Engineer: The target is a putative beta-lactamase-inhibitor-like PepSY-like domain-containing protein from Chitinophagaceae, or possibly one domain of it: MKYVFSFVLSFIVVSFSAKAQQLFSVPDIVKQTFDKQYPDAQDLKWTNGLDNHAVRFTLGERKLKANYAPKGDWISTEEQVKMETLPEVVQEGFKNSKYKDWAVKDVVAVTKPRENANEYFIIVQKSAINKKKLVFDVKGRLYEELISL

The starting design is a 66-residue minibinder: QEEDDFSLFRLQENLQELLQKLAQMVASGEYKNPEGYKAYQYYLKQAEEVMEQIKEKKEKRKKQQQ

In silico complex, binder last:
């Protein structure tokens, strides 16, 4: 009984410590840039990547993820949106793609420091492991396909 | 080259997601059953392919700087 509770508490502590350590490893300049950019953000969850720092957060009902370089530069912000909010040319680009009949699981608008570099993700799925992130430019061209998890 | 930098960022982020998924599958023991092992092998192959794409883009960037 005692050792069973100890193992459960150890898993909880390790999971919590890893999450807390990720939060503390985020450079101050990144946190400062984020706080200035999104002062009303709630529900923050930081993730340290291979070459970036990301934070998932909410603004009311909006669900977002901001990406920053290690030195604090803002890379992009992703927002979960609905298909009908995408530019018409992007919606048409999807309808004309070979993925038109795949199940749409998520739609994401990606804003960047330069508006002409903005892009849109459409996450589509055919089977349990056959899920893709489709990357469209502002002109509705499908120019990149990535594995989605 | 700004477009190449964003493509490299997306590939690196995709690799991170794949590696995190693989680590999760190992930690949960999910890979030990037949269906889980098939998914594990699939994601491992995908991670290897993404790593090669990253290598190719880095080599392209190097040559453009010469």
């Amino acid at each position: 009984m005692k050792y069973v509770f100890s193992f459960v508490l150890s898993f909880i502590v390790v999971s919590f410590s890893a999450k807390a350590q990720q939060l503390f490893s985020v450079p101050d300049i990144v946190k400062q840039t984020f706080d200035k950019q999104y002062p009303d953000a709630q529900d923050l969850k930081w993730t340290n990547g291979l070459d970036n720092h990301a934070v998932r957060f909410t603004l009311g009902e909006r669900k977002l993820k901001a990406n920053y370089a290690p030195k604090g530069d803002w890379i992009s912000t992703e927002e979960q949106v609905k298909m009908e909010t995408l530019p018409e040319v992007v919606q048409e680009g999807f309808k004309n793609s070979k993925y038109k009949d795949w199940a749409v699981k998520d739609v994401v608008a990606v804003t960047k420091p330069r508006e002409n570099a903005n892009e849109y993700f459409i996450i589509v799925q055919k089977s349990a492991i056959n899920k893709k992130k489709l990357v469209f430019d502002v002109k509705g061209r499908l120019y990149e396909e990535l594995i989605s998890l | 080259q700004e477009e190449d930098d964003f493509s490299l960022f997306r590939l690196q982020e995709n690799l991170q997601e794949l590696l995190q998924k693989l680590a999760q599958m190992v930690a949960s023991g999910e890979y030990k059953n037949p269906e889980g092992y098939k998914a594990y092998q699939y994601y491992l192959k995908q991670a290897e392919e993404v790593m090669e794409q990253i290598k190719e883009k880095k080599e392209k960037r190097k040559k453009q700087q010469q």

Where does it sit?

Analyst: The structures and binding outcomes here all come from computational prediction, not from measurement. On binder helix 1, Phe6 and Phe9 flank target Ile75, while Arg10 lies against target Phe121, Val135 and Leu146 and forms salt bridges with target Glu119 and Glu144. Glu13 pairs with target Lys65. From helix 2, Tyr42 and Tyr43 meet target Ile129, and Tyr43 also reaches target Leu149.

Engineer: What happens with Phe9Tyr, Gln12Glu and Glu13Met in the binder?

Analyst: This mutant is predicted to be deleterious, so the start remains the running best. Met13 gives up the salt bridge to target Lys65, and Glu12 puts a negative charge beside target Asp51. Tyr9 hydrogen-bonds to target Asn52 but loses target Asn67. Poorer charge matching is a plausible cause.

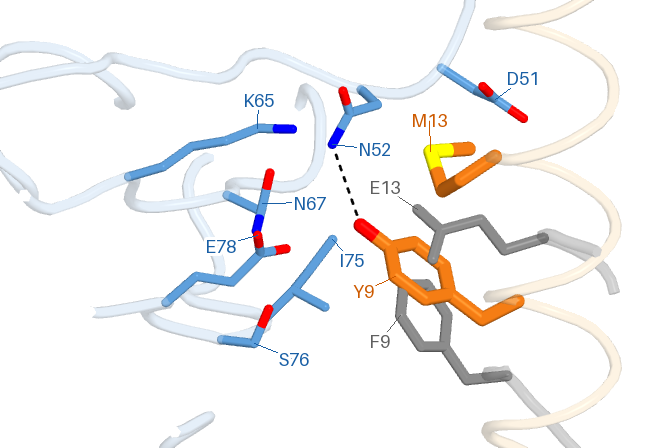
Phe9Tyr and Glu13Met near target Asn52, Lys65 and Ile75, with old side chains gray, new ones orange and target residues blue. These views use one predicted model apiece and draw its polar contacts as dashes; the description keeps to bonds found in a majority of the models.

Engineer: What about Gln16His with Gln53Arg?

Analyst: The pair is predicted to be beneficial and becomes the running best. Like the glutamine, His16 touches target Gly49 and Leu50, but it adds target Phe16, and its hydrogen bond moves from the backbone of target Leu50 to that of Asn48. Position 53, previously without a steady partner, now forms a salt bridge with target Glu144. Either substitution could supply the gain.

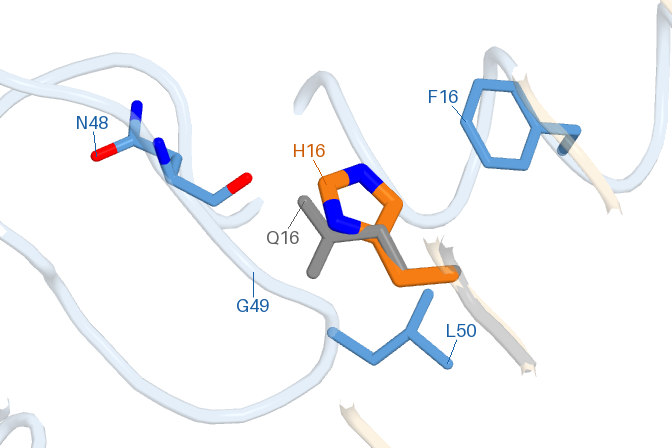
Gln16His beside target Phe16, Asn48, Gly49 and Leu50, with the old binder laid onto the new pose.

Engineer: And Glu3Gln, Gln12Lys and Ala23Gly?

Analyst: They are predicted to be beneficial, and all three carry forward. Where Gln12 only grazes target Leu50, Lys12 forms a salt bridge with target Asp51, suggesting that positive charge suits this loop. Gln3 gains contact with target Tyr143, and position 23 has no steady contact either way. Their contributions cannot be separated.

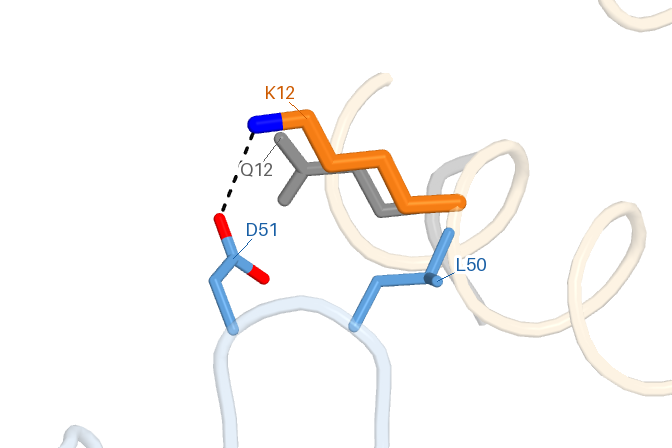
Gln12Lys beside target Leu50 and Asp51.

Engineer: How do Arg10Gln, Glu17Val and Tyr43Phe fare?

Analyst: The combination is predicted to be neutral and is not kept. Gln10 loses the arginine's salt bridges but stays against target Phe121 and Leu146. Val17 makes fuller contact with target Leu149, and Phe43 retains the tyrosine's partners. Those salt bridges and the Tyr43 hydroxyl look dispensable, though gains elsewhere may mask a cost.

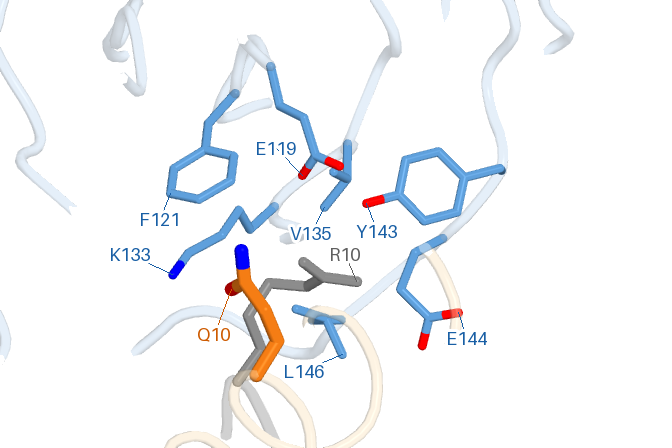
Arg10Gln among target Glu119, Phe121, Glu144 and Leu146.

Engineer: What do Asp4Glu and Leu15Thr do?

Analyst: Their effect is predicted to be neutral, leaving the running best unchanged. Position 4 loses a glancing contact with target Tyr143, and both Thr15 and His16 let go of target Leu50. That hydrophobic contact appears to contribute little.

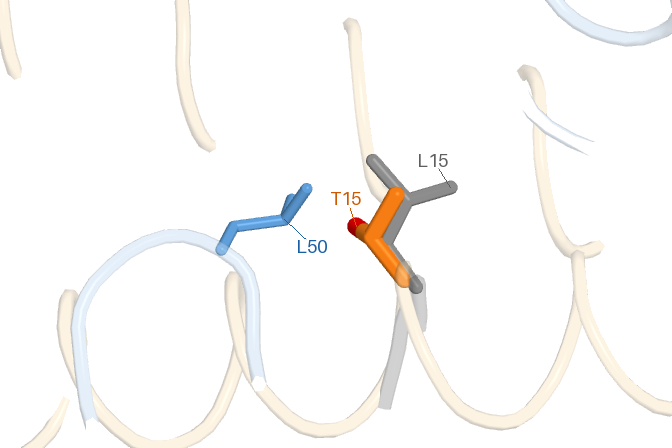
Leu15Thr near target Leu50.

Engineer: What about Tyr43Pro with Leu44Gln?

Analyst: That is predicted to be strongly deleterious, and it is dropped. Pro43 loses the ring's contacts with target Ile129 and Leu149. Proline also lacks a backbone amide hydrogen and may distort helix 2. Gln44 gains a hydrogen bond to target Ser6 and contact with target Leu9, apparently without compensating.

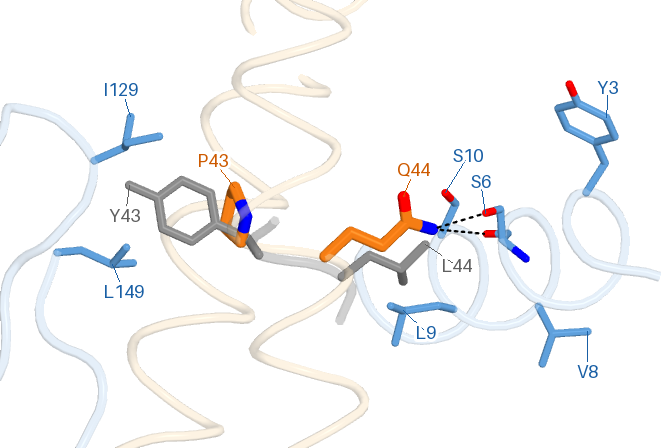
Tyr43Pro and Leu44Gln with target Ser6, Leu9, Ile129 and Leu149.

Engineer: And Glu2Asp, Tyr42Ile and Arg53Val?

Analyst: The mutant is predicted to be deleterious and is set aside. Asp2 preserves a salt bridge with target Arg114, and Ile42 still meets target Ile129. Val53, however, loses the arginine's salt bridge to target Glu144 and its hydrogen bond to the backbone of target Glu145, making it the likeliest cause.

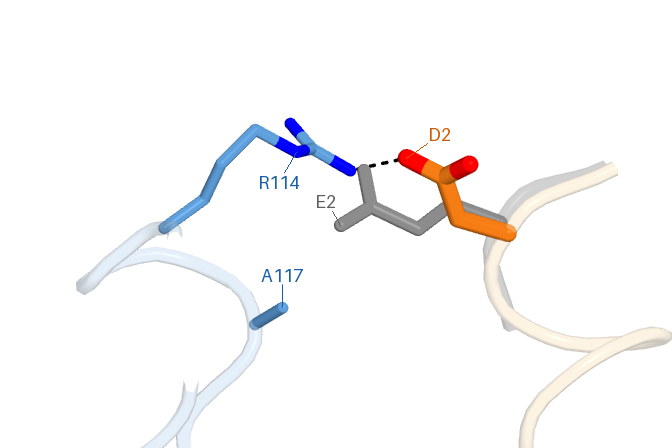
Glu2Asp near target Arg114 and Ala117.

Engineer: How does Phe9Val with Glu48Lys compare?

Analyst: It is predicted to be neutral, so neither is adopted. Phe9 spans target Asn52, Asn67 and Ile75, whereas the smaller valine only brushes Asn52. Binder position 48 stays peripheral. The contacts do not explain why losing the ring is tolerated.

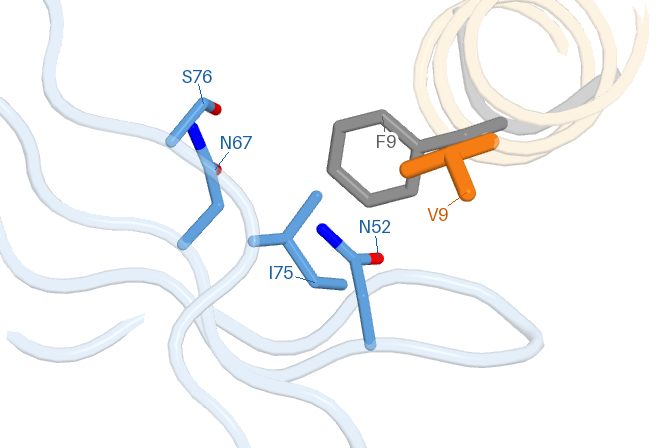
Phe9Val with target Asn52, Asn67, Ile75 and Ser76.

Engineer: What follows from Leu22His and Tyr43Val?

Analyst: The result is predicted to be strongly deleterious, and the running best stands. His22 picks up target Val13, but Val43 reaches neither target Ile129 nor Leu149. This suggests that the missing ring matters even without a proline, although histidine in place of Leu22 might also disturb the binder's fold.

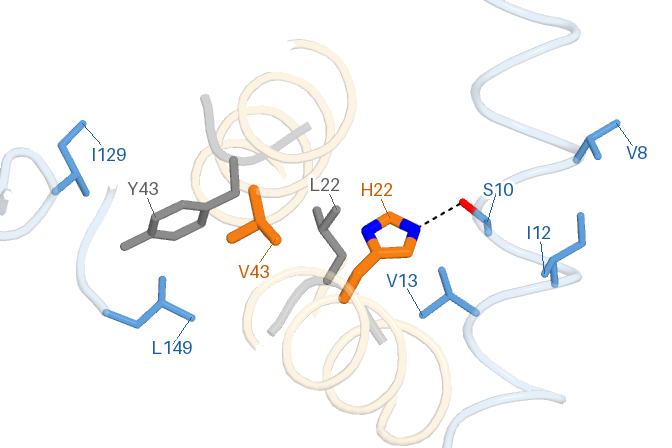
Leu22His and Tyr43Val with target Val13, Ile129 and Leu149.

Engineer: What about Arg10Met, Lys12Pro and Tyr40Trp?

Analyst: This set is predicted to be strongly deleterious and is discarded. The binder cannot be placed reliably, so there are no new contacts to interpret. The salt-bridging side chains at 10 and 12 are gone, while Tyr40 has no steady contact to lose. I suspect proline disrupts the main interface helix, but nothing isolates it.

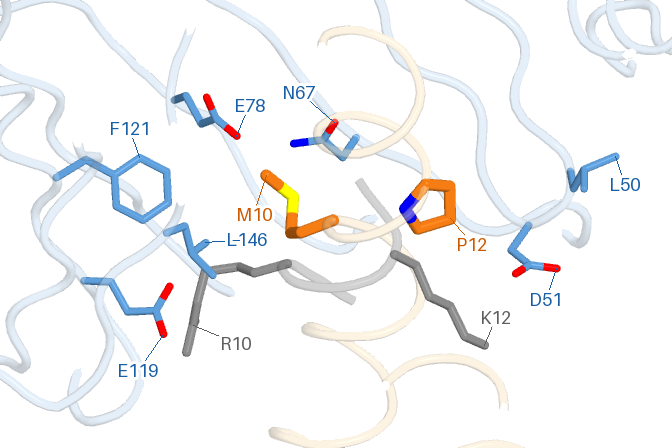
Arg10Met and Lys12Pro with target Asp51, Glu119, Phe121 and Leu146.

Engineer: And Tyr43Gln with Leu44Gln?

Analyst: They are predicted to be deleterious and are not retained. Gln43 loses target Ile129 and hardly reaches target Leu149, while Gln44 meets target Leu9. As in the Pro43 and Val43 mutants, binder Asn14 also loses contact with target Leu146, so the ring may help seat both helices.

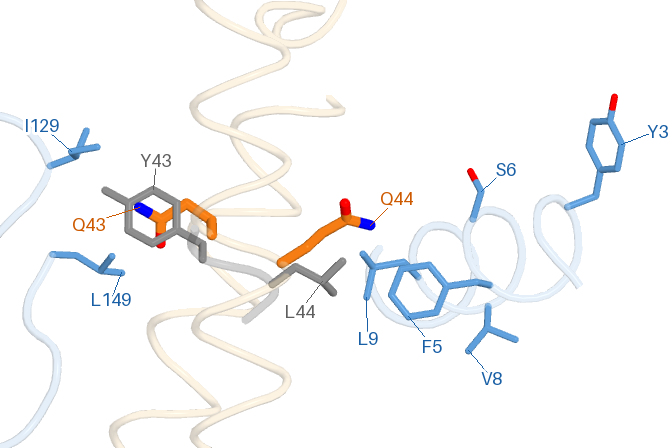
Tyr43Gln and Leu44Gln near target Leu9, Ile129 and Leu149.

Engineer: How about Phe6Leu and Phe9His?

Analyst: Together they are predicted to be strongly deleterious, so both phenylalanines stay. Leu6 keeps target Lys112 and His9 hydrogen-bonds to target Asn52, but neither covers target Ile75. Binder Glu13 also loses its salt bridge to target Lys65. Since valine is tolerated at 9, the trouble may be polarity there, or uncovering that isoleucine from both sides.

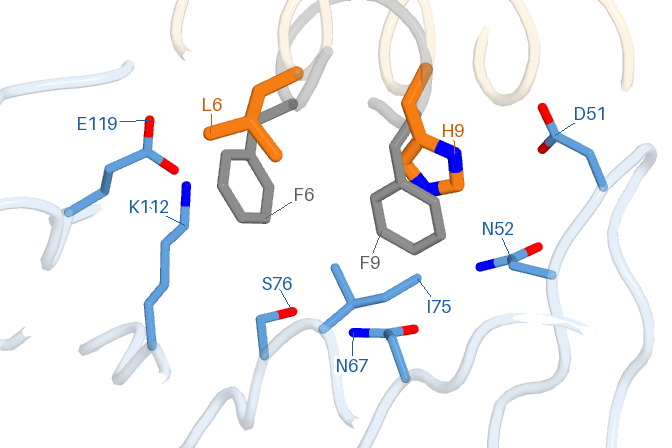
Phe6Leu and Phe9His around target Asn52, Ile75 and Lys112.

Engineer: What do Tyr37His and Ala39Tyr change?

Analyst: The mutant is predicted to be neutral and does not carry forward. Position 37 has no steady partner with either side chain. The larger Tyr39 turns a marginal contact with target Ile129 into a fuller one, perhaps redundantly, as Tyr42 and Tyr43 already lie there.

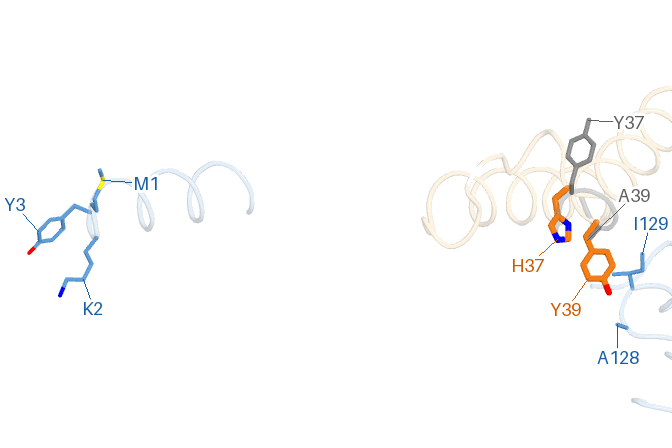
Tyr37His and Ala39Tyr with target Tyr3, Ala128 and Ile129.

Engineer: And Leu18Ile with Leu44Asn?

Analyst: These are predicted to be neutral, and the running best holds. Position 18 trades target Leu149 for Ile147, one hydrophobic neighbor for another. Asn44, along with binder Glu48 and Met51, gains target Phe7, yet these contacts near the target's N-terminus bring no evident advantage.

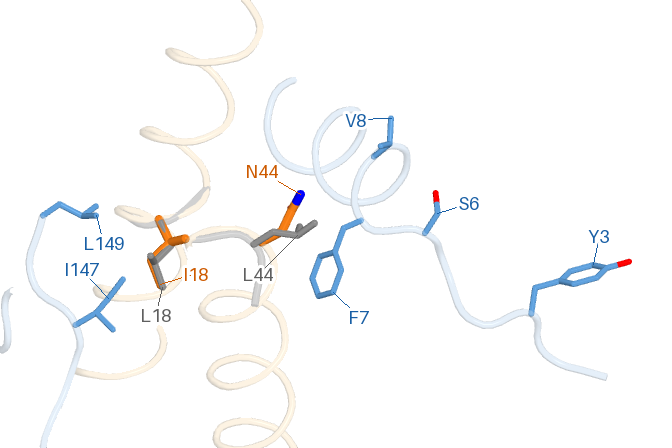
Leu18Ile and Leu44Asn with target Phe7, Ile147 and Leu149.

Engineer: What about Phe6Tyr with Tyr37Trp?

Analyst: That pairing is predicted to be neutral and is left behind. Tyr6 stays against target Lys112 but loses target Ile75, and its hydroxyl gains no hydrogen bond to the target. Position 37 still makes no steady contact, even with a larger ring.

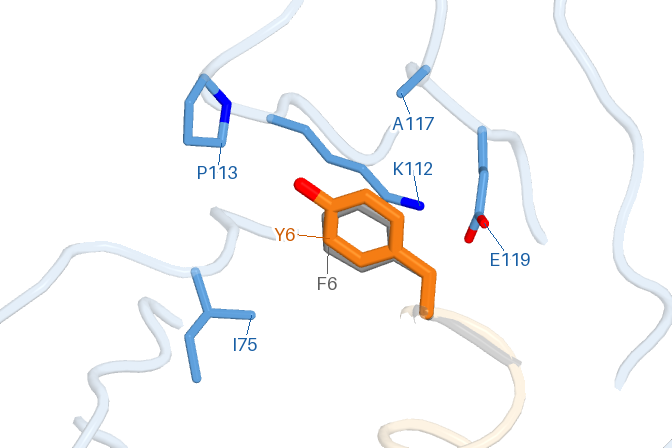
Phe6Tyr near target Ile75, Lys112 and Glu119.

Engineer: And Phe6Tyr with Arg10Leu?

Analyst: This mutant is predicted to be beneficial and becomes the running best. Leu10 keeps the arginine's contacts with target Phe121, Val135 and Leu146. It gives up the salt bridges, but also removes a positive charge near target Lys112. Here Tyr6 retains target Ile75 and Lys112, contacts target Glu119 and hydrogen-bonds to target Ser76. Given the neutral result with Tyr6 while Arg10 is present, I infer that leucine suits this hydrophobic patch, helps the tyrosine settle, or both.

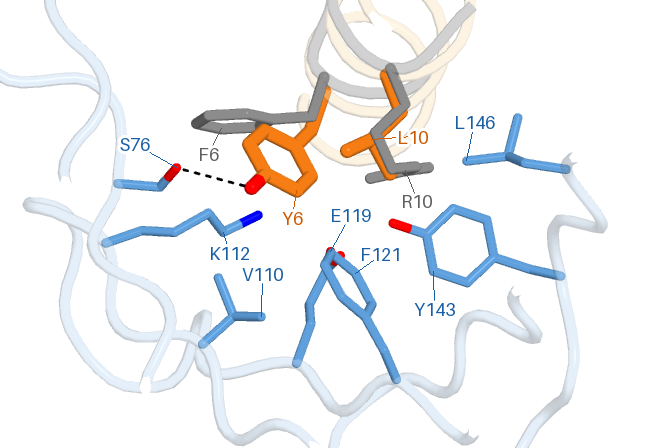
Phe6Tyr and Arg10Leu among target Ser76, Lys112, Glu119, Phe121 and Leu146.

Engineer: How do Tyr42Phe and Glu48Phe fare?

Analyst: They are predicted to be neutral, so neither is kept. Phe42 loses the hydrogen bond to target Asn130 but rests against target Ile129, Asn130 and Ile147, suggesting that the hydroxyl is optional. Binder position 48 has no steady contact before or after.

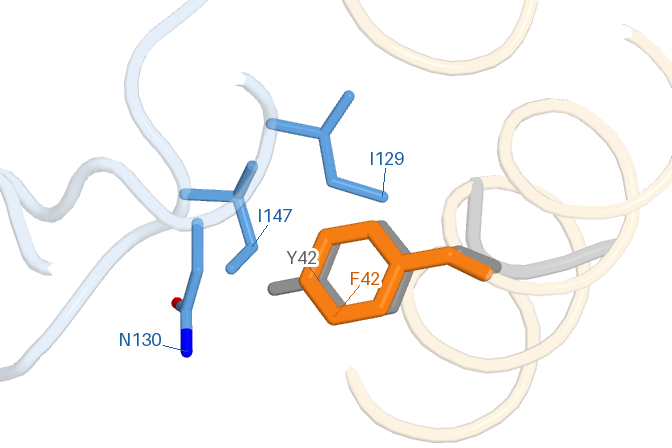
Tyr42Phe beside target Ile129, Asn130 and Ile147.

Engineer: What about Asp5Lys, Ser7Asp and Glu56Lys?

Analyst: The set is predicted to be neutral and is not adopted. Positions 5 and 56 stay out of the interface, while Asp7 loses the serine's hydrogen bond to target Glu144. Binder Gln3 and Tyr6 shift hydrogen bonds to target Lys112 and Glu119, respectively, so the region may adjust to the loss.

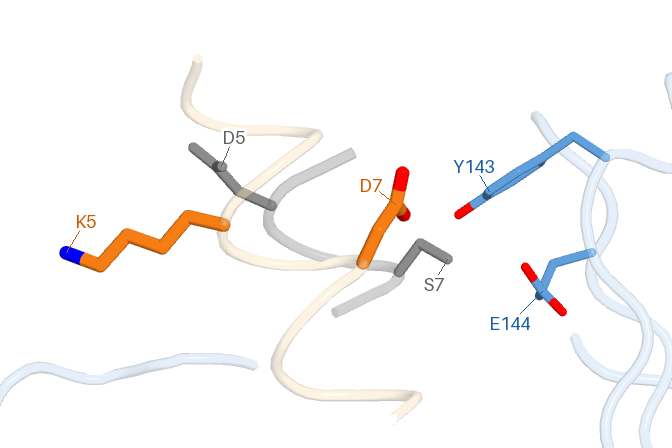
Asp5Lys and Ser7Asp with target Tyr143 and Glu144.

Engineer: Which design is best overall?

Analyst: The one carrying Glu3Gln, Phe6Tyr, Arg10Leu, Gln12Lys, Gln16His, Ala23Gly and Gln53Arg. Relative to the start, that combination is predicted to be strongly beneficial, and its interface is modelled with confidence.

Its sequence is: QEQDDYSLFLLKENLHELLQKLGQMVASGEYKNPEGYKAYQYYLKQAEEVMERIKEKKEKRKKQQQ

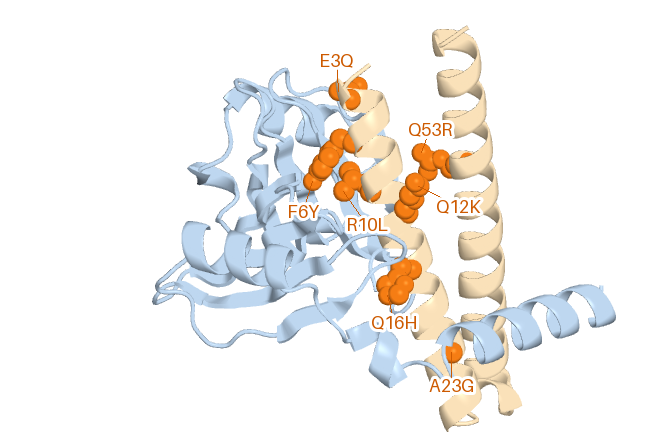
The whole final complex, with the target pale blue, the binder pale orange and side chains that differ from the start as orange spheres.

Engineer: So what does this target want from a binder?

Analyst: The predictions favor a hydrophobic face on helix 1: an aromatic ring at 6 and a nonpolar side chain at 9 near target Ile75, and leucine at 10, paired with Tyr6, against target Phe121, Val135 and Leu146. On helix 2 they favor tyrosine or phenylalanine at 43, against target Leu149.

Around that core, they favor Lys12 opposite target Asp51, Glu13 opposite target Lys65, Arg53 opposite target Glu144, and His16 at the backbone of target Asn48. These preferences are inferred from grouped substitutions. The predictions argue against proline within either helix, losing the ring at 43, removing the rings at 6 and 9 together, and placing an acid beside target Asp51.